# Engineering a minibinder against a DUF488 domain-containing protein

The target is a DUF488 domain-containing protein, possibly represented here by a single domain.

Target sequence: MALENNIFSIGYGNKDINDFILELESFRIEFLIDIRSKPYSKFNEMFNQKLLKLAIETRGIKYGFMGDSLGGLPSDRSCYTQNNKVDYNILKTKDFFIEGLKRLQDANEKKYKVCVMCSESNPKDCHRAKLIGVELQKVGIELRHIIGVSKEKTQIQVISEITKGDGLTTLFGEDNLTSRKKYI

Its binding site combines helices and loops, and is addressed by a 65-residue helical minibinder.

Starting binder sequence: SYEDEMRKRQGEDLVRRLKERGVEFDEAKTSEDEIEFFRKQLEAAKGDDEMERQVLSYMQWRANQ

This is the structural model for those sequences.
């Protein structure tokens, strides 16, 4: 039996919390998995861990934290280039990442509607697409990127936008396989 | 700003409507007290989707101060 695609992504950007919740509800999300290495937001503090958890659990969506396994800013310094960007080709080989990805695979097999969350509004700018979505696709799971109420993009669509239609070969040959920011 | 003043007025109106429903308030001074305050507001709004949305909007306004 082919795997169904029950794994989603979302970014909060500057969203109102009610819009964020409505987007999750429109896809019947059961679990929101916070994949921020640092679950804080100075610009939109409603999305700091404690307040976010309170808000979404009030609406029946369960909150989980996996920033230590699926975060885009690993504490393992061997994941960084000499320019202090995160190297996804290294990160994907780490045991903590492989274990985190396996938990998403297990949830998908059990048909749980799980949404991973980070701050970036556009999935093409975030490790959720460039790392997690890429690796999930290799194991037969098409990550579904929520971009509005009942509106989504497939992982294939997001990669096409990053590569301007050239596919994963261009992705691997470009700076797209590192984090957008340098980290000191 | 105009948007900040609108949210403040919405929060004050929400407090008034919740008091009309018999909810008692105190003024929180710490983050833990404020989280407990928000939890009580959400519980008081349970069963009223519009009120619940307004409480969530108020929480965001307060958090972003």
């Amino acid at each position: 039996m082919a795997l169904e695609n029950n794994i989603f992504s979302i970014g909060y950007g500057n969203k109102d919390i009610n819009d964020f919740i409505l987007e999750l509800e429109s896809f019947r999300i059961e679990f929101l998995i916070d994949i921020r290495s640092k679950p804080y937001s100075k610009f939109n503090e409603m999305f700091n861990q404690k307040l976010l958890k309170l808000a979404i659990e009030t609406r029946g969506i369960k909150y989980g934290f996996m920033g230590d396994s699926l975060g885009g800013l690993p504490s393992d310094r061997s994941c960084y280039t000499q320019n202090n960007k995160v190297d996804y080709n290294i990160l994907k080989t780490k045991d903590f990442f492989i274990e985190g990805l396996k938990r998403l695979q297990d949830a998908n097999e059990k048909k749980y509607k799980v949404c991973v969350m980070c701050s970036e509004s556009n999935p093409k700018d975030c490790h959720r697409a460039k790392l997690i979505g890429v690796e999930l696709q290799k194991v037969g799971i098409e990550l579904r990127h929520i971009i509005g109420v009942s509106k989504e993009k497939t992982q294939i669509q997001v990669i096409s936008e990053i590569t301007k239609g050239d596919g994963l070969t261009t992705l691997f040959g470009e700076d797209n396989l590192t984090s957008r920011k340098k980290y000191i | 700003s105009y948007e900040d003043e609108m949210r403040k007025r919405q929060g004050e109106d929400l407090v008034r409507r919740l008091k009309e429903r018999g909810v008692e308030f105190d003024e929180a001074k710490t983050s833990e007290d404020e989280i407990e305050f928000f939890r009580k507001q959400l519980e008081a709004a349970k069963g009223d989707d519009e009120m619940e949305r307004q409480v969530l909007s108020y929480m965001q306004w307060r958090a972003n101060q």

The target's helices contribute I17, N18, I21, K50, L51, L54, A55, T58 and R59 to the site, and its loops add K15, D16 and N44 through F47. All structures and outcomes described here are computed predictions, not laboratory measurements. Each trial mutates the incumbent, the best design so far, and its mutations are carried forward only if the variant ranks higher.

## Trial 1: R39→A

The mutation R39→A, in binder helix 2, is predicted to impair binding severely. The arginine lies against target L54, whereas the alanine variant cannot be placed reliably on the target. Arginine's long hydrocarbon stem probably covers the leucine in a way that a methyl group cannot.

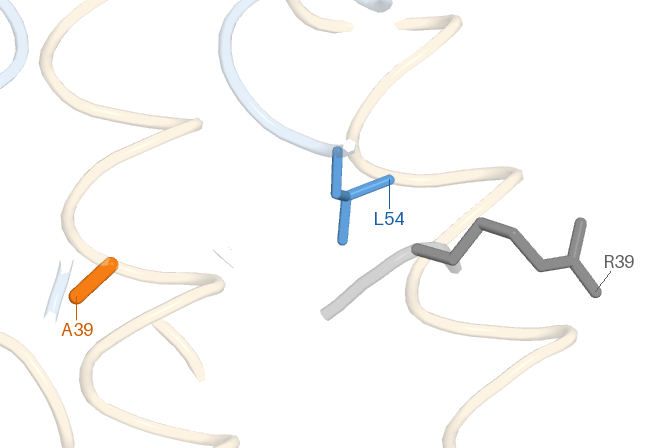
R39→A beside target L54, with the variant superimposed on the incumbent's pose, the old side chain gray, the new one orange and the target blue. The close-ups each come from a single predicted structure, whose polar contacts are dashed; the description keeps to bonds found in a majority of the models.

## Trial 2: R62→K

With R62→K in helix 3, the ranking is essentially unchanged. Neither side chain makes a lasting contact with the target, and the positive charge is conserved. The starting design remains the incumbent.

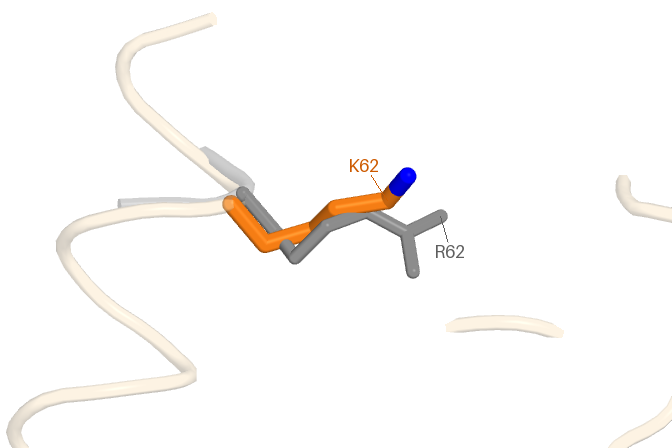
R62→K, with no target residue near enough to show.

## Trial 3: R39→N, E52→R and S57→D

Combining R39→N in helix 2 with E52→R and S57→D in helix 3 gives a variant that ranks far lower. In the incumbent, R39 meets target L54, E52 forms a salt bridge with target R59, and S57 hydrogen-bonds to target N18. The variant has no dependable binding geometry. Lost packing or repulsion from target R59 could contribute, but the effects cannot be separated.

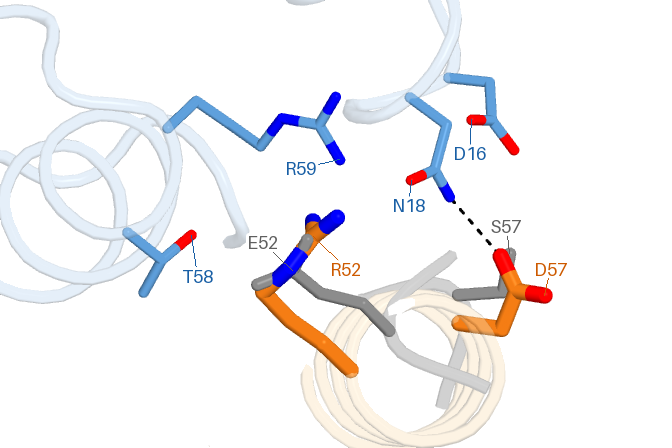
E52→R and S57→D among target D16, N18, T58 and R59.

## Trial 4: L42→R and R53→K

Together, L42→R and R53→K are predicted to impair binding. Binder L42, in helix 2, rests against target L54 and T58, while binder R53, in helix 3, engages target N18 through packing and a backbone hydrogen bond. After mutation, the binder's placement is uncertain. Putting a charge against target L54 is a plausible cost, although the lysine may also matter.

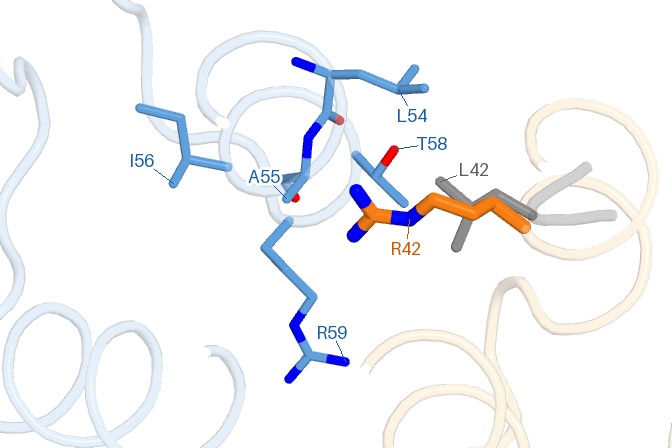
L42→R, overlaid on the incumbent's pose, near target L54, A55, T58 and R59.

## Trial 5: E34→M

E34→M, in helix 2, is predicted to improve binding, and the variant becomes the incumbent. Neither glutamate nor methionine holds a contact with the target. Nearby, binder I35 gains packing against target L51 as binder F38 loses it. The mutation may alter how the helix settles, but the contacts offer no direct explanation for the gain.

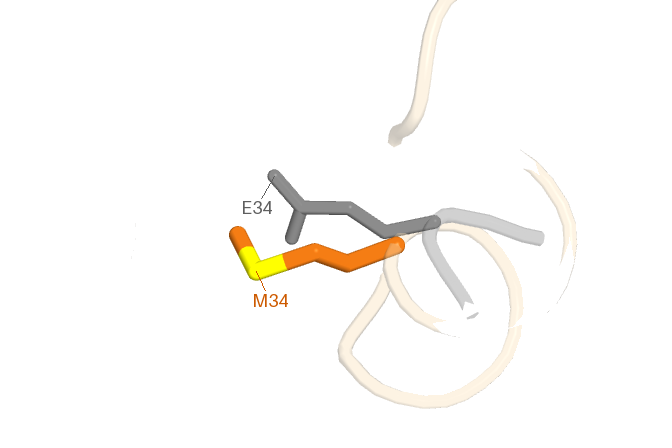
E34→M, with no target residue within drawing range.

## Trial 6: I35→L

The helix 2 mutation I35→L ranks about level with the incumbent. Isoleucine sits against target K50 and L51, and leucine keeps both while also reaching target L54. Either hydrophobic side chain appears to suit this patch, but the extra reach brings no evident advantage, so I35 stays.

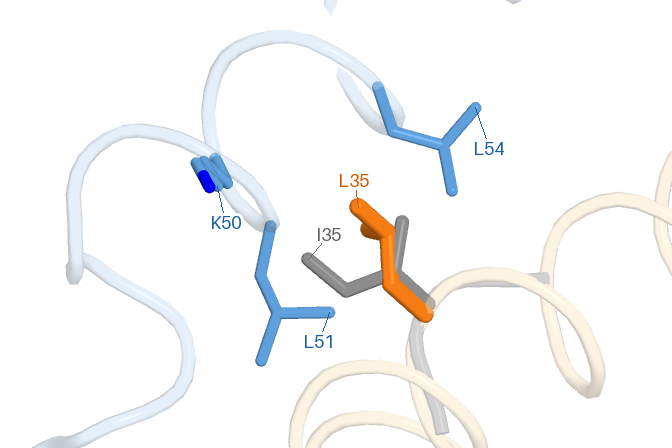
I35→L facing target K50, L51 and L54.

## Trial 7: E32→L, D49→T and R53→K

A variant carrying E32→L, D49→T and R53→K ranks far lower. The incumbent has salt bridges from E32 in helix 2 to target K50 and from D49 in helix 3 to target R59, and its R53 meets target N18. No reliable complex emerges for the variant. Removing acidic partners at both basic residues may be costly, though no single mutation can be blamed.

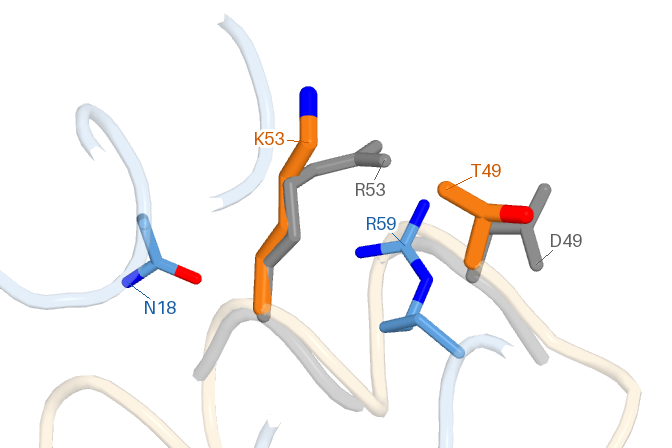
R53→K and D49→T with target N18 and R59.

## Trial 8: F25→Y

F25→Y leaves predicted binding about the same. This binder loop position has no persistent target contact with either ring, so the added hydroxyl apparently has little to offer the interface.

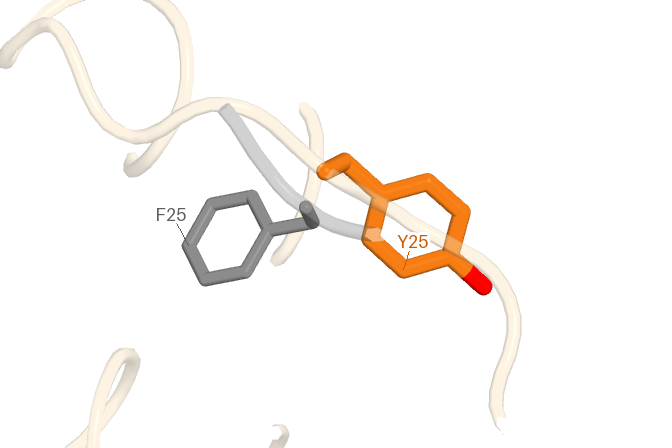
F25→Y, too distant from the target for any of its residues to appear.

## Trial 9: I35→Q, L42→W and S57→Q

Introducing I35→Q, L42→W and S57→Q is predicted to impair binding greatly. Beforehand, binder I35 covers target K50 and L51, binder L42 covers target L54 and T58, and binder S57 hydrogen-bonds to target N18. Afterwards, the binder finds no convincing position. A polar amide on a hydrophobic patch and extra bulk at the other positions are all possible causes.

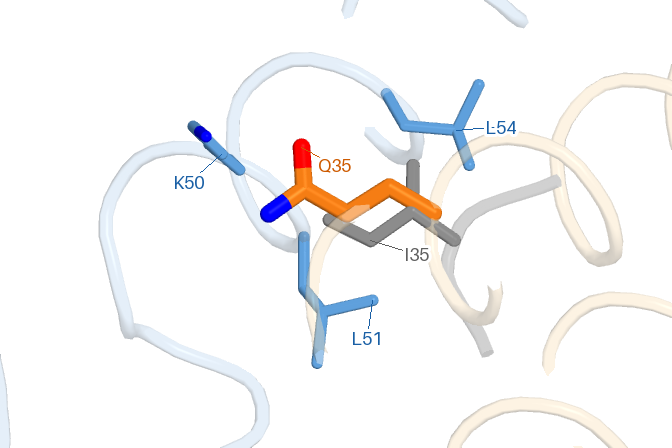
I35→Q, superimposed on the incumbent's pose, beside target K50, L51 and L54.

## Trial 10: L56→F, S57→E and Q60→S

The helix 3 mutations L56→F, S57→E and Q60→S together rank far lower. Where binder L56 meets target A55, phenylalanine also spreads across target I17, N18, I21, T58 and R59. Binder F38 regains target L51 as well.

Polar contacts, however, disappear. The hydrogen bond from binder S57 to target N18 gives way to a glutamate that only grazes target D16 and N18. Binder Q60 hydrogen-bonds to target N44 and the backbone of K15 and I17 while nestling against D16, I17 and M46; serine keeps only the M46 contact. Broader packing seemingly fails to make up for these bonds, and the large ring may itself fit poorly.

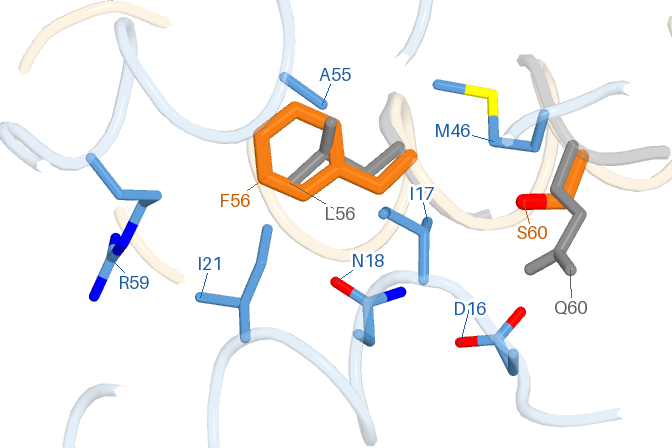
L56→F and Q60→S amid target D16, I17, N18, I21, M46, A55 and R59.

## Trial 11: F38→Y, R53→Q and L56→Q

With F38→Y, R53→Q and L56→Q, predicted binding is sharply impaired. In the incumbent, F38 brushes target L51 and L54, R53 engages target N18, and L56 lies against target A55. The variant's docking is too uncertain to assign contacts. Glutamine may be a poor partner for the nonpolar target A55, but this trial does not isolate it.

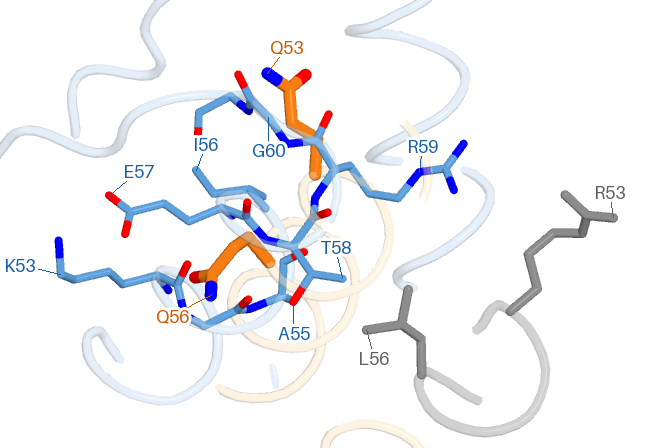
L56→Q and R53→Q, overlaid on the incumbent's pose, along the target stretch from K53 to I61.

## Trial 12: R7→K, Q41→M and E52→I

R7→K, Q41→M and E52→I, one in each helix, produce a design that ranks higher, and all three join M34 in the incumbent. Binder positions 7 and 41 have no stable target contact before or after. At position 52, the salt bridge to target R59 is replaced by light contact with target T58 and R59. Elsewhere, binder F38 takes over target L51 from binder I35, and binder M59 picks up target L54.

The E52 salt bridge thus looks dispensable in this setting, although the gain belongs to the group as a whole.

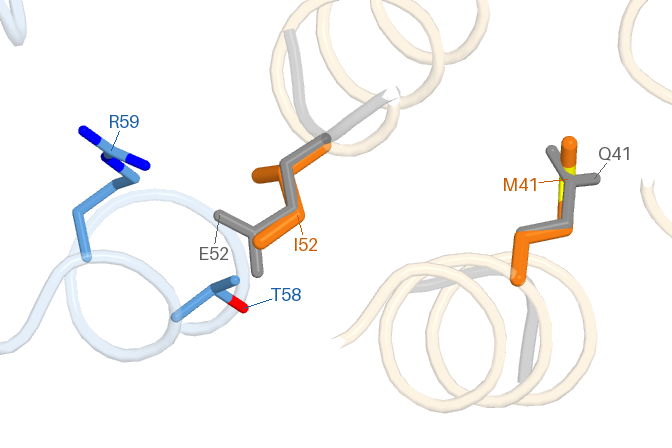
E52→I and Q41→M with target T58 and R59.

## Trial 13: L42→Y and L56→I

Pairing L42→Y with L56→I sends the design far lower in the ranking. The binder's original leucines cover target L54, A55 and T58, and without them no well-defined complex is predicted. A bulky phenol and a β-branched side chain may each fit this helical surface less well than leucine.

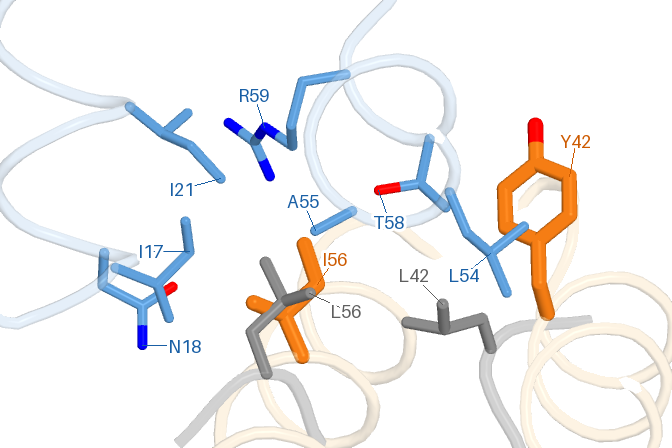
L56→I and L42→Y near target I17, N18, I21, L54, A55, T58 and R59.

## Trial 14: I35→V, F38→Y and R53→M

The set I35→V, F38→Y and R53→M makes no appreciable difference to the ranking and is not retained. Binder I35 presses against target K50, whereas the shorter valine only skims K50, L51 and L54. Tyrosine preserves the contact of binder F38 with target L51, and binder M59 loses target L54.

Methionine at position 53 keeps the packing and backbone hydrogen bond with target N18 while removing a positive charge near target R59. Those contacts evidently do not require arginine.

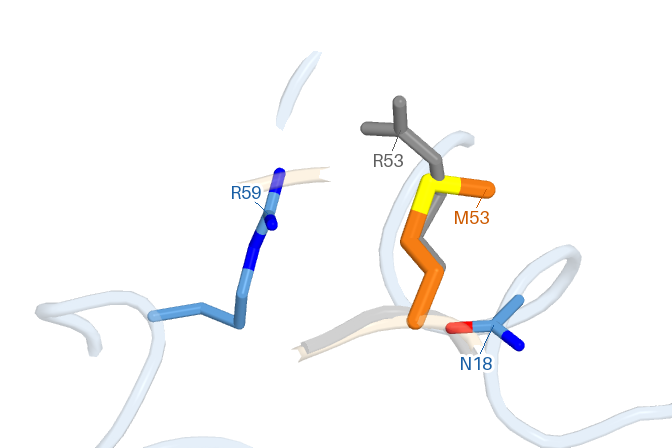
R53→M beside target N18 and R59.

## Trial 15: V15→I and L18→A

V15→I and L18→A, both in binder helix 1, are predicted to improve binding and pass into the incumbent. Neither position contacts the target consistently in either form. Binder I35 recovers target L51, while binder F38 and M59 lose target L51 and L54, respectively. Altered packing within the binder could be responsible, but the interface contacts do not explain the result.

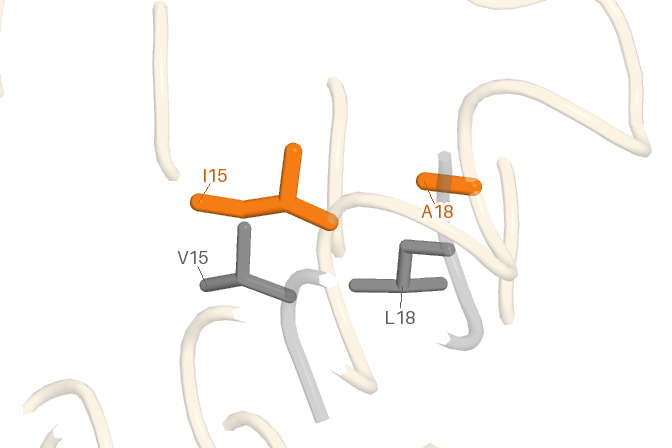
V15→I and L18→A, with no target residue close enough to include.

## Trial 16: E24→D, R53→K and A63→R

The variant with E24→D, R53→K and A63→R ranks lower. Binder loop position 24 stays out of steady contact, and lysine at 53 retains arginine's interactions with target N18. In helix 3, the packing of binder A63 against target E45 becomes a salt bridge, and both the new arginine and binder F38 reach target L51. These apparently favorable contacts leave the decline unexplained.

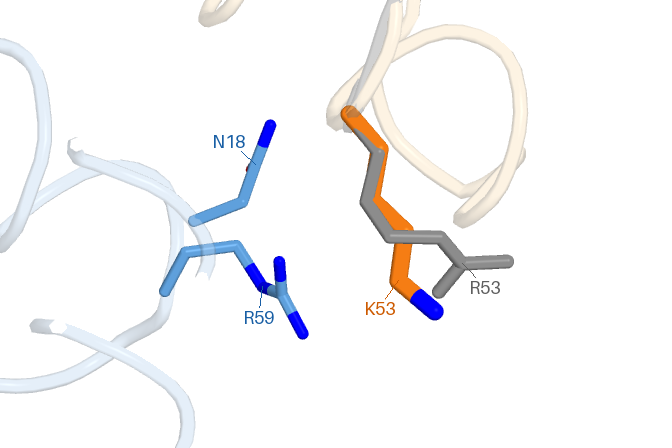
R53→K next to target N18 and R59.

## Trial 17: D4→N and I35→L

Predicted binding holds roughly steady with D4→N and I35→L, so the incumbent stands. Position 4, in binder helix 1, has no regular target partner with either residue. Leucine at 35 again adds target L54 to K50 and L51 without a clear benefit, echoing trial 6.

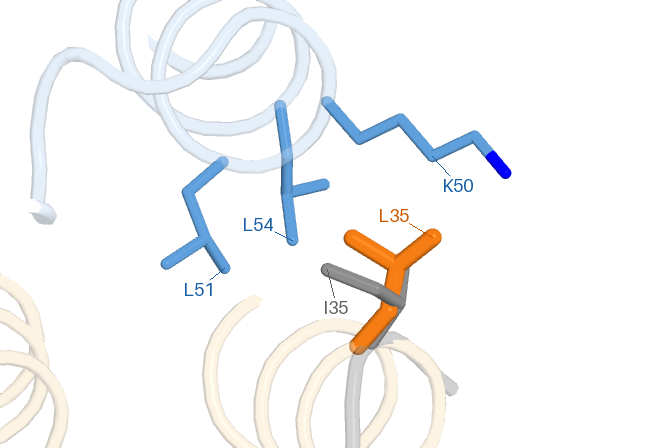
I35→L alongside target K50, L51 and L54.

## Trial 18: L56→I

On its own, L56→I is predicted to impair binding. Isoleucine keeps leucine's contact with target A55 and adds target I17 and R59, while binder M59 regains target L54. One helical turn from the mutation, however, binder Q60 loses its hydrogen bonds to target N44 and the K15 backbone, bonding to target D16 instead. Branching close to the main chain may shift the helix enough to disturb this network. The larger drop in trial 13 suggests an added cost from L42→Y, although the incumbent there differs.

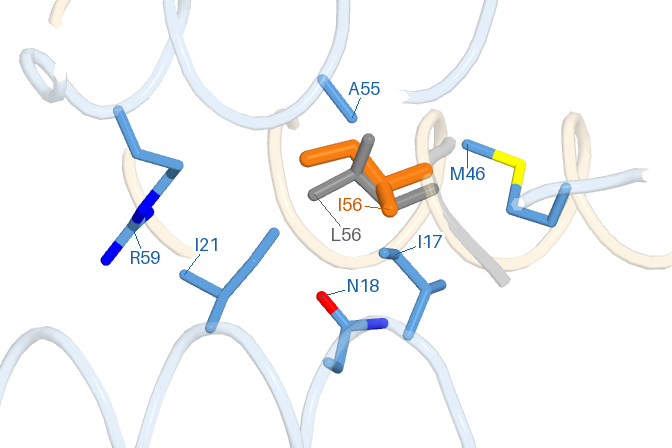
L56→I among target I17, N18, I21, M46, A55 and R59.

## The resulting design

The best design is the incumbent from trial 15, carrying R7→K, V15→I, L18→A, E34→M, Q41→M and E52→I. It ranks far higher than the starting design, and its interface is predicted with confidence. Of the mutated residues, only I52 contacts the target, lying against T58.

Final binder sequence: SYEDEMKKRQGEDLIRRAKERGVEFDEAKTSEDMIEFFRKMLEAAKGDDEMIRQVLSYMQWRANQ

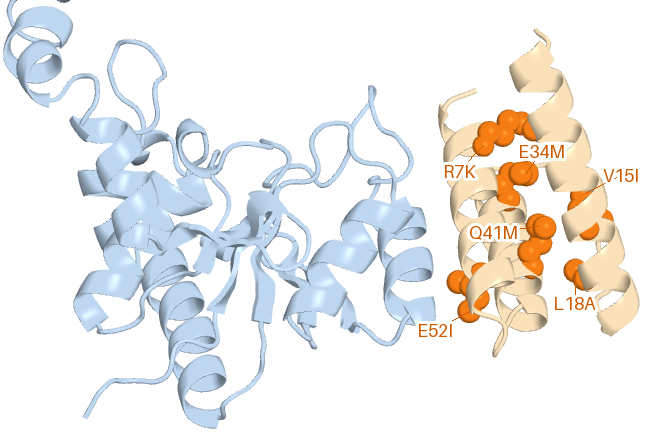
The whole final complex, with the target pale blue, the binder pale orange and the side chains that differ from the start as orange spheres.

## What this target wants from a binder

Along binder helix 2, the predictions favor hydrocarbon packing against target K50, L51, L54 and T58: isoleucine or leucine at 35, the long arginine at 39, and leucine at 42. An acidic E32 complements target K50, though its contribution is never tested alone.

Along helix 3, they favor leucine at 56 against target A55 and glutamine at 60, whose amide reaches target N44 and the backbone of K15 and I17. Around these, binder S57 hydrogen-bonds to target N18, M59 covers target M46, A63 rests against target E45, and N64 bonds to that residue's backbone. Within combined mutations, binder position 52 accepts isoleucine and position 53 accepts methionine. Positions outside the interface can also improve predicted binding.

The predictions argue most directly against alanine at binder position 39 and isoleucine at 56. With less certainty, because the mutations come in groups, they disfavor charged or aromatic residues at 42, glutamine at 35 or 56, lysine at 53, larger residues at 57, serine at 60, and the joint loss of the acids at 32 and 49. Overall, they favor preserving aliphatic packing and the hydrogen bonds of binder Q60 over simply adding contacts.